A methionine, flanked on its helix by a phenylalanine and a leucine, lies at the centre of this binding site on an SCP2 domain-containing protein from Bacillales. The binder is a 68-residue minibinder that meets the site with two helices. All structures and binding effects described here come from computation, not experiment.

Target sequence: MKKTTEVSVQELFAEVERLMNEDPAPYQELDVVYQFELKGEEEGTYQLKLSQGKARVKDQPIEEADCRLQMKVTDFKKLITGQLKGTTAFMLGKLKVKGNIGLALKLDQLLEYYAVD

Starting binder sequence: DIDFDAVGRVFRREFYAFLANVRNDDSLSRAEQERHMDQGRRSYAGFLRVIPRRQREQRARRARRALQ

Backbone model:
Amino acid sequence: MKKTTEVSVQELFAEVERLMNEDPAPYQELDVVYQFELKGEEEGTYQLKLSQGKARVKDQPIEEADCRLQMKVTDFKKLITGQLKGTTAFMLGKLKVKGNIGLALKLDQLLEYYAVD
Amino acid sequence: DIDFDAVGRVFRREFYAFLANVRNDDSLSRAEQERHMDQGRRSYAGFLRVIPRRQREQRARRARRALQ
């Protein structure tokens, strides 16, 4: 099992996408686009679309985002693997949220459910 | 439309949980605990400033739709 810091951003997104598509119940009713604006090594902009019980990740901003999250890649890797809670990251200034803050809280709950090991 | 009162209640709960977690974290020195709690207070204050603006924007959008 790889350490979190050794797994690429793309690999982590692929695993989250897989887990979400295996069990869409927690987000079944959502129709949202999340945008992750990641800084540092492996920096990039990714979109996670949750719609009609399906999760899709794009490695570029092709849709209008309802909620944009800005953070360092290293913090993102901790977030997606359950090592850092989103509200804690926000309180420490490691996560900036633009747009619908309520959707950011919902995303935090989803990431706890789908935590990548 | 977003229930901003519910969002506020959840975020307030998470803020106080954050403060408690920092205060009880034995891996942090007292100075580190104070710095993290101060940062958390600043972050929470920023959240509180955003909520009234988002509520006003939501009401304005609803009012514009009603005029159509």

That methionine is the target's Met91. At the start it is surrounded by Phe11, Phe15 and Phe18 from the binder's first helix and Gly40 and Ser43 from its second. Nearby, the target offers polar side chains at Lys85 and Thr87, and further nonpolar surface at Ile101 and Leu105. Each candidate is made from, and compared with, the best design so far, called the parent.

What happens with F11I/F18L/R54T, which makes two aromatic residues of the first helix aliphatic and shortens a side chain in the second?

Result: Predicted binding is about the same, and the parent stays. Phe11 rests against the target's Thr87, Phe90, Met91 and Leu105, whereas Ile11 only grazes Thr87 and Met91. Leu18 keeps target Met91 and Leu92 but loses Thr88, and position 54 trades target Gly99 for Asn100. New contacts, from binder Ile2 to target Gly102 and binder Gln39 to target Gly93, may offset the lost packing.

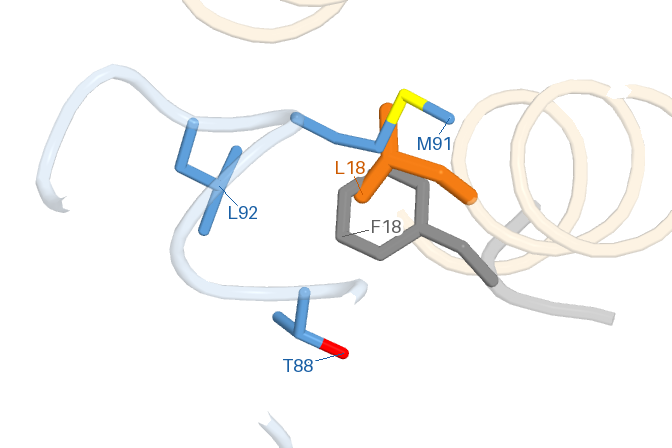
F18L, with the old side chain in gray, the new one in orange, and target Thr88, Met91 and Leu92 in blue. These views use one predicted model apiece and draw its polar contacts as dashes; the text goes by what most predictions agree on, which may be fewer bonds.

Does F15Y, which adds a hydroxyl to a ring in the first helix, make a difference?

Result: The replacement is predicted to be neutral and is not kept. Either ring lies against the target's Met91, so the hydroxyl seems to leave the existing packing as it is.

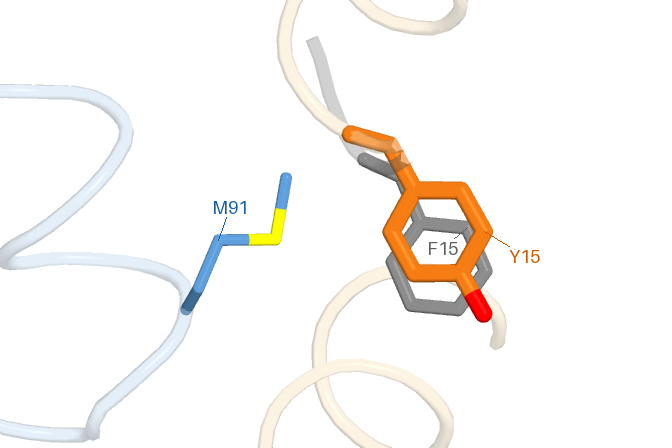
F15Y beside target Met91.

How does E14Y fare, exchanging an acid in the first helix for an aromatic ring?

Result: Computed binding goes down, so the parent stands. Binder Glu14 forms a salt bridge with target Lys85, and both touches and hydrogen-bonds to target Thr87. Tyrosine has no negative charge to pair with the lysine, a likely reason for the loss, though this candidate cannot be placed reliably on the target.

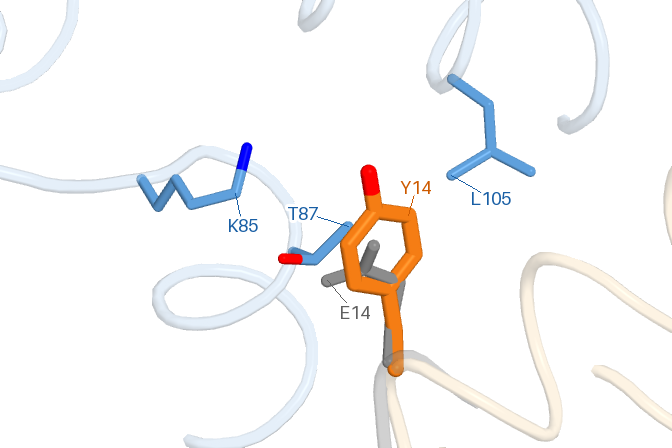
E14Y with target Lys85, Thr87 and Leu105.

What about F4L, a smaller hydrophobic side chain near the start of the first helix?

Result: This candidate is a better predicted binder and becomes the parent. Neither Phe4 nor Leu4 is in consistent contact with the target. Binder Ile2 now reaches target Gly102, but it also does so in the neutral F11I/F18L/R54T candidate, so the contacts do not clearly explain the gain.

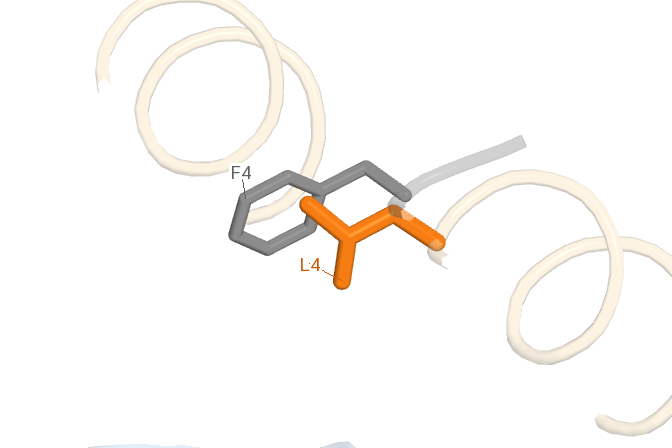
F4L, with no target residue near enough to draw.

What does H36W do by enlarging a ring in the second helix?

Result: Predicted binding is weaker, and His36 stays. Histidine and tryptophan both lean on the target's Leu92, so the larger ring finds no new partner. The contacts leave the cause of the decline unclear.

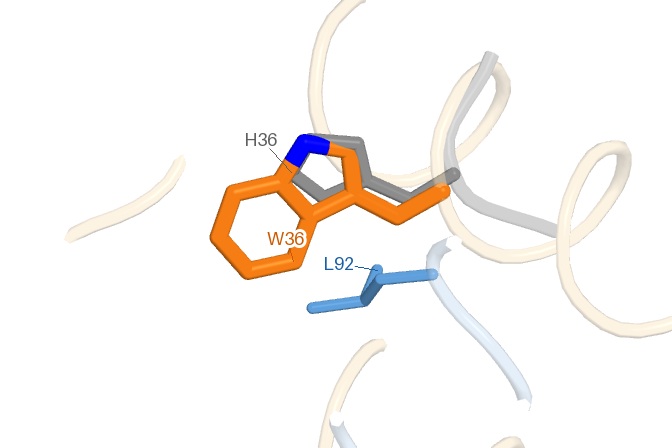
H36W next to target Leu92.

How does the binder respond to F11V/E14K/Q39F, which shrinks one side chain, reverses a charge and adds a ring to the second helix?

Result: Computed binding goes down sharply, and the candidate is dropped. In the parent, Phe11 touches target Phe90, Met91, Ile101 and Leu105, Glu14 pairs with target Lys85, and Gln39 rests on target Leu92. No dependable bound arrangement emerges afterward. Repulsion between the new Lys14 and target Lys85 is plausible, but its effect cannot be separated from those of the other replacements.

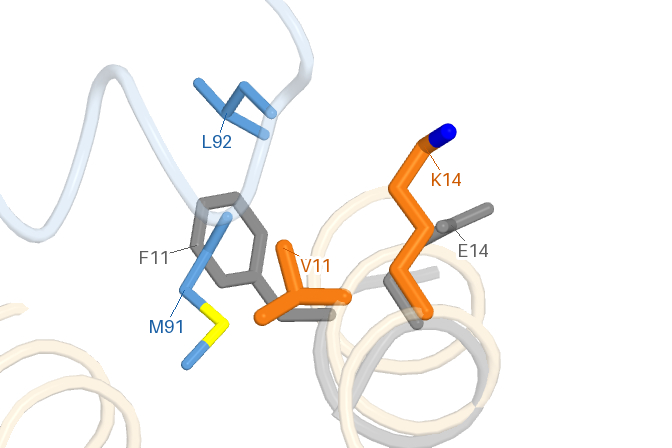
F11V and E14K with target Met91 and Leu92, the old binder laid onto the new pose.

What follows from E14T/G40R/S43I, which removes a charge from the first helix and enlarges two small residues in the second?

Result: The set is predicted to be very harmful and is not carried forward. Besides the Glu14 salt bridge, the parent has a backbone-to-backbone hydrogen bond from Gly40 to target Met91, and hydrogen bonds from Ser43 to the backbone of target Phe90 and Met91. The candidate's position on the target is uncertain. Lost polar contacts and crowding could both contribute.

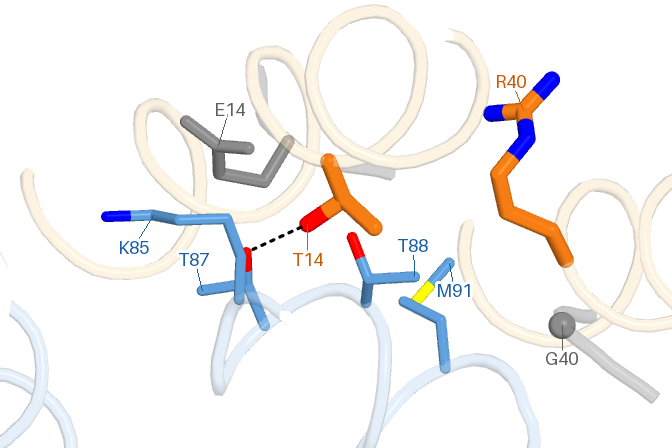
E14T and G40R with target Lys85, Thr87, Thr88 and Met91.

What is the effect of G40W alone, going from the smallest residue to the largest?

Result: It gives a far poorer predicted binder, so Gly40 remains. Having no side chain, glycine lets the binder's second helix come close enough for its backbone to hydrogen-bond with that of target Met91. Tryptophan probably blocks this approach, although there is no trustworthy model of the new complex to confirm it.

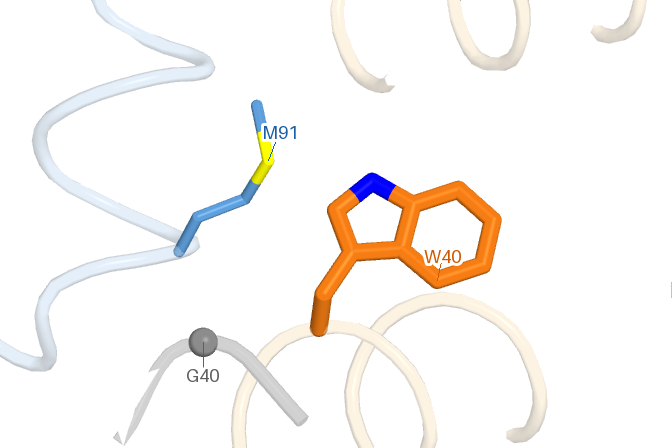
G40W beside target Met91.

Does it matter if S43A takes the hydroxyl off the serine one turn farther along?

Result: The replacement is predicted to be deleterious, and the parent is retained. Ala43 still sits against target Phe90 and Met91, but its methyl group cannot hydrogen-bond to their backbone. Contacts from binder Ile2 to target Gly102 and binder Phe47 to target Phe90 also disappear, suggesting that the hydroxyl helps seat the wider interface.

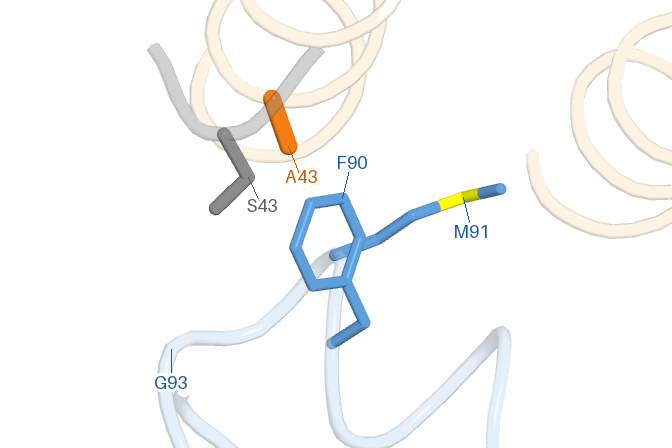
S43A with target Phe90, Met91 and Gly93.

And S43F, which puts a hydrophobic ring at the same position?

Result: Predicted binding is much weaker, and the serine stays. Phenylalanine cannot supply the hydrogen bonds to the target backbone, and no convincing placement is found for the candidate. Since alanine also lacks the hydroxyl but costs less, bulk probably adds a penalty of its own.

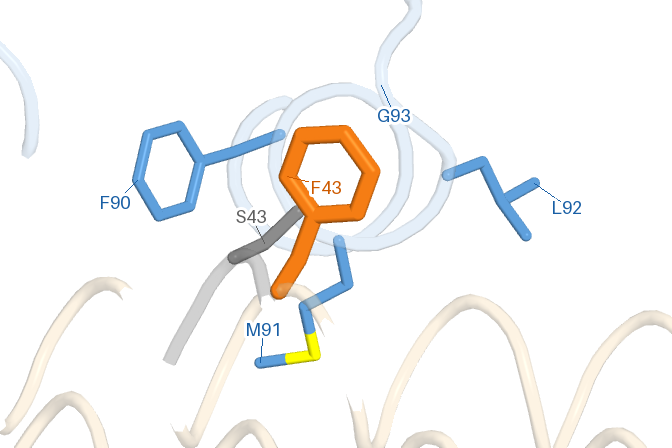
S43F with target Phe90, Met91, Leu92 and Gly93.

How does S43W compare, given that its ring carries a hydrogen-bond donor?

Result: Computed binding goes down steeply, leaving the parent in place. The way this candidate meets the target is unresolved. Tryptophan's donor is part of a large, rigid ring system, which probably cannot fit where serine reaches the backbone of target Phe90 and Met91.

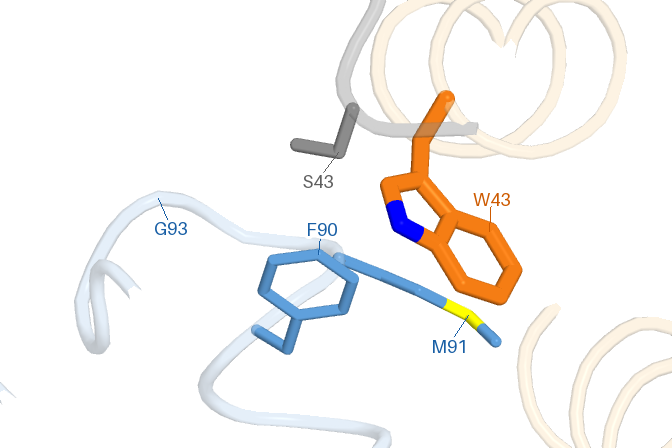
S43W with target Phe90, Met91 and Gly93.

Where does F11W/E14D/F47Y lead, with each ring staying aromatic and the acid staying acidic?

Result: The combination is predicted to be highly deleterious and is set aside. In the parent, Phe11 on the first helix and Phe47 on the second both touch target Phe90 and Ile101, while Glu14 reaches target Lys85 and Thr87. The new contacts cannot be modelled reliably. Aspartate may be too short, or the larger rings may crowd the nonpolar patch, but no single replacement can be blamed.

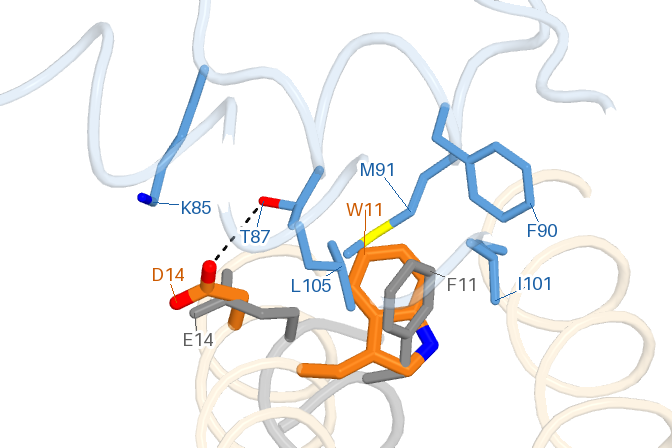
F11W and E14D with target Lys85, Thr87, Phe90, Met91, Ile101 and Leu105.

What comes of R54Q, which swaps a long, positive side chain in the second helix for a shorter, uncharged amide?

Result: Predicted binding is much stronger, and this candidate becomes the parent. Arg54 only brushes the target's loop at Gly99 and Asn100. Gln54 hydrogen-bonds to the backbone of target Gly99 and Ile101 and lies against Ile101, while binder Gln39 picks up target Gly93. An amide can both donate and accept hydrogen bonds, which likely suits this stretch of exposed backbone.

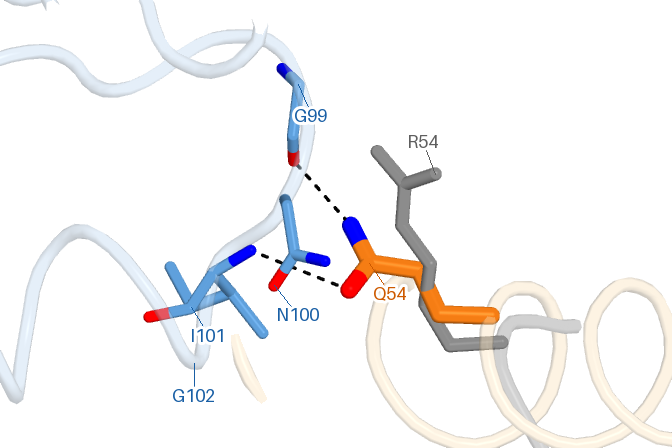
R54Q with target Gly99, Asn100, Ile101 and Gly102.

How does V10W/E14T/Q54A turn out, adding a large ring to the first helix and shortening two polar side chains?

Result: This is a much poorer predicted binder, so the parent is unchanged. Beforehand, Val10 rests on target Leu105, Glu14 engages target Lys85 and Thr87, and Gln54 holds the backbone of target Gly99 and Ile101. Where the candidate sits is unclear. Threonine cannot form the salt bridge, alanine has no amide, and tryptophan may not fit, so the loss could have several causes.

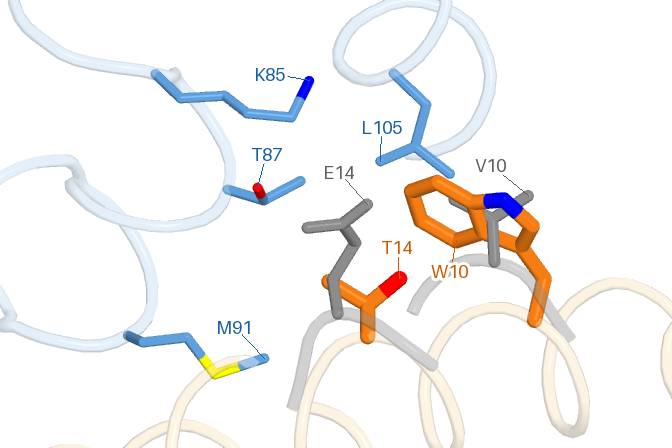
E14T and V10W with target Lys85, Thr87, Met91 and Leu105.

What happens with F11M/G46E/I51L, which pairs a flexible side chain in the first helix with two replacements in the second?

Result: Computed binding goes up, and all three replacements pass into the new parent. Phe11 touches target Phe90, Ile101 and Leu105, whereas Met11 keeps only Phe90. Binder positions 46 and 51 have no lasting contact with the target before or after, so the contacts do not account for the gain. Glutamate favors a helix more than glycine does and might steady the binder, but none of the three is tested alone.

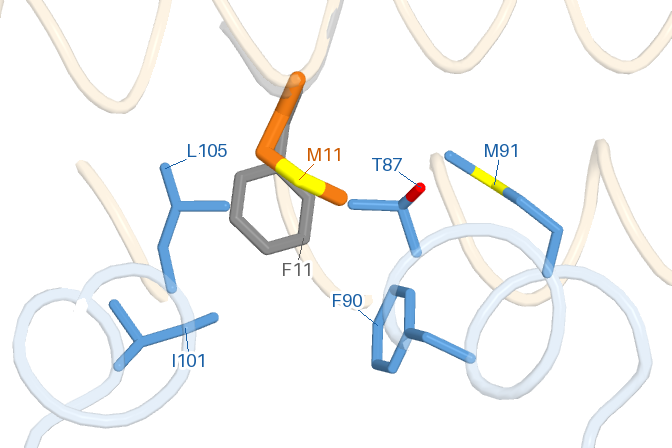
F11M with target Thr87, Phe90, Met91, Ile101 and Leu105.

What is the effect of Y16E, which turns an aromatic residue of the first helix into an acid?

Result: The replacement is predicted to be harmless but brings no clear gain, and Tyr16 stays. Neither side chain consistently meets the target, which probably explains why so large a change in chemistry is tolerated.

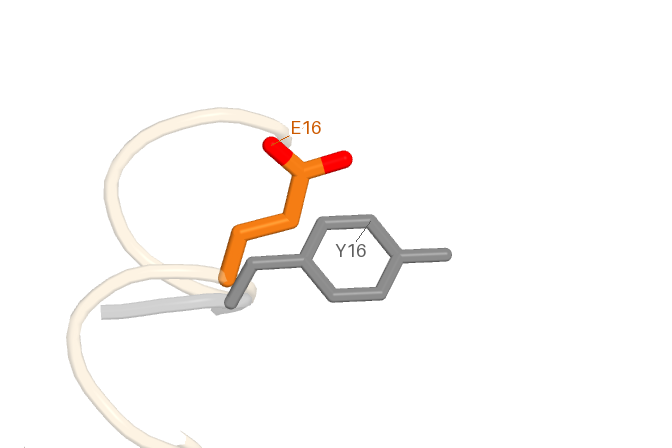
Y16E, with no target residue close enough to show.

The best design overall is the last parent, which carries F4L/F11M/G46E/I51L/R54Q and is a far better predicted binder than the start, with a confidently modelled interface.

Final binder sequence: DIDLDAVGRVMRREFYAFLANVRNDDSLSRAEQERHMDQGRRSYAEFLRVLPRQQREQRARRARRALQ

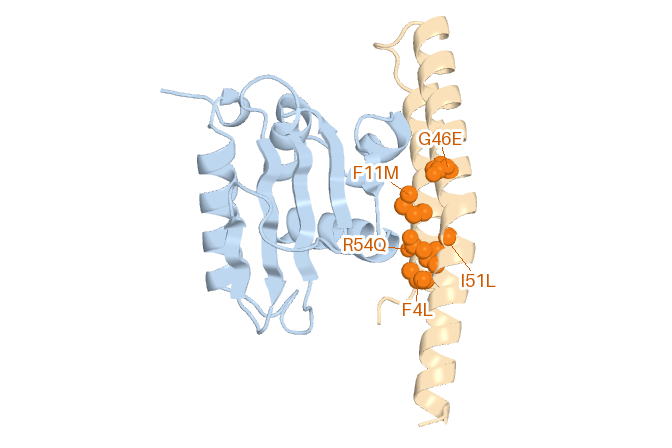
The whole final complex, with the target in pale blue, the binder in pale orange, and the side chains that differ from the start as orange spheres.

The predictions favor a binder that covers the target's Phe90, Met91 and Leu92 with nonpolar side chains, here Met11, Phe15, Phe18 and Phe47. Binder Ile2, Val7, Val10 and Val50 extend that cover across target Ile101, Gly102, Leu103 and Leu105. This packing allows some variety: tyrosine is tolerated at binder position 15, as are isoleucine at 11 and leucine at 18 within one combined candidate.

The polar contacts and the point of closest approach appear more exacting. The favored binder has glutamate at 14 for target Lys85 and Thr87, glycine at 40 beside target Met91, a small hydroxyl at 43 for the backbone of target Phe90 and Met91, and glutamine at 54 for the backbone of target Gly99 and Ile101. Away from direct contact, the predictions also prefer binder Leu4, and Glu46 and Leu51 as a set with Met11. They argue against bulky residues at binder positions 40 and 43, removing the Ser43 hydroxyl, putting tryptophan at 36, and giving up Glu14.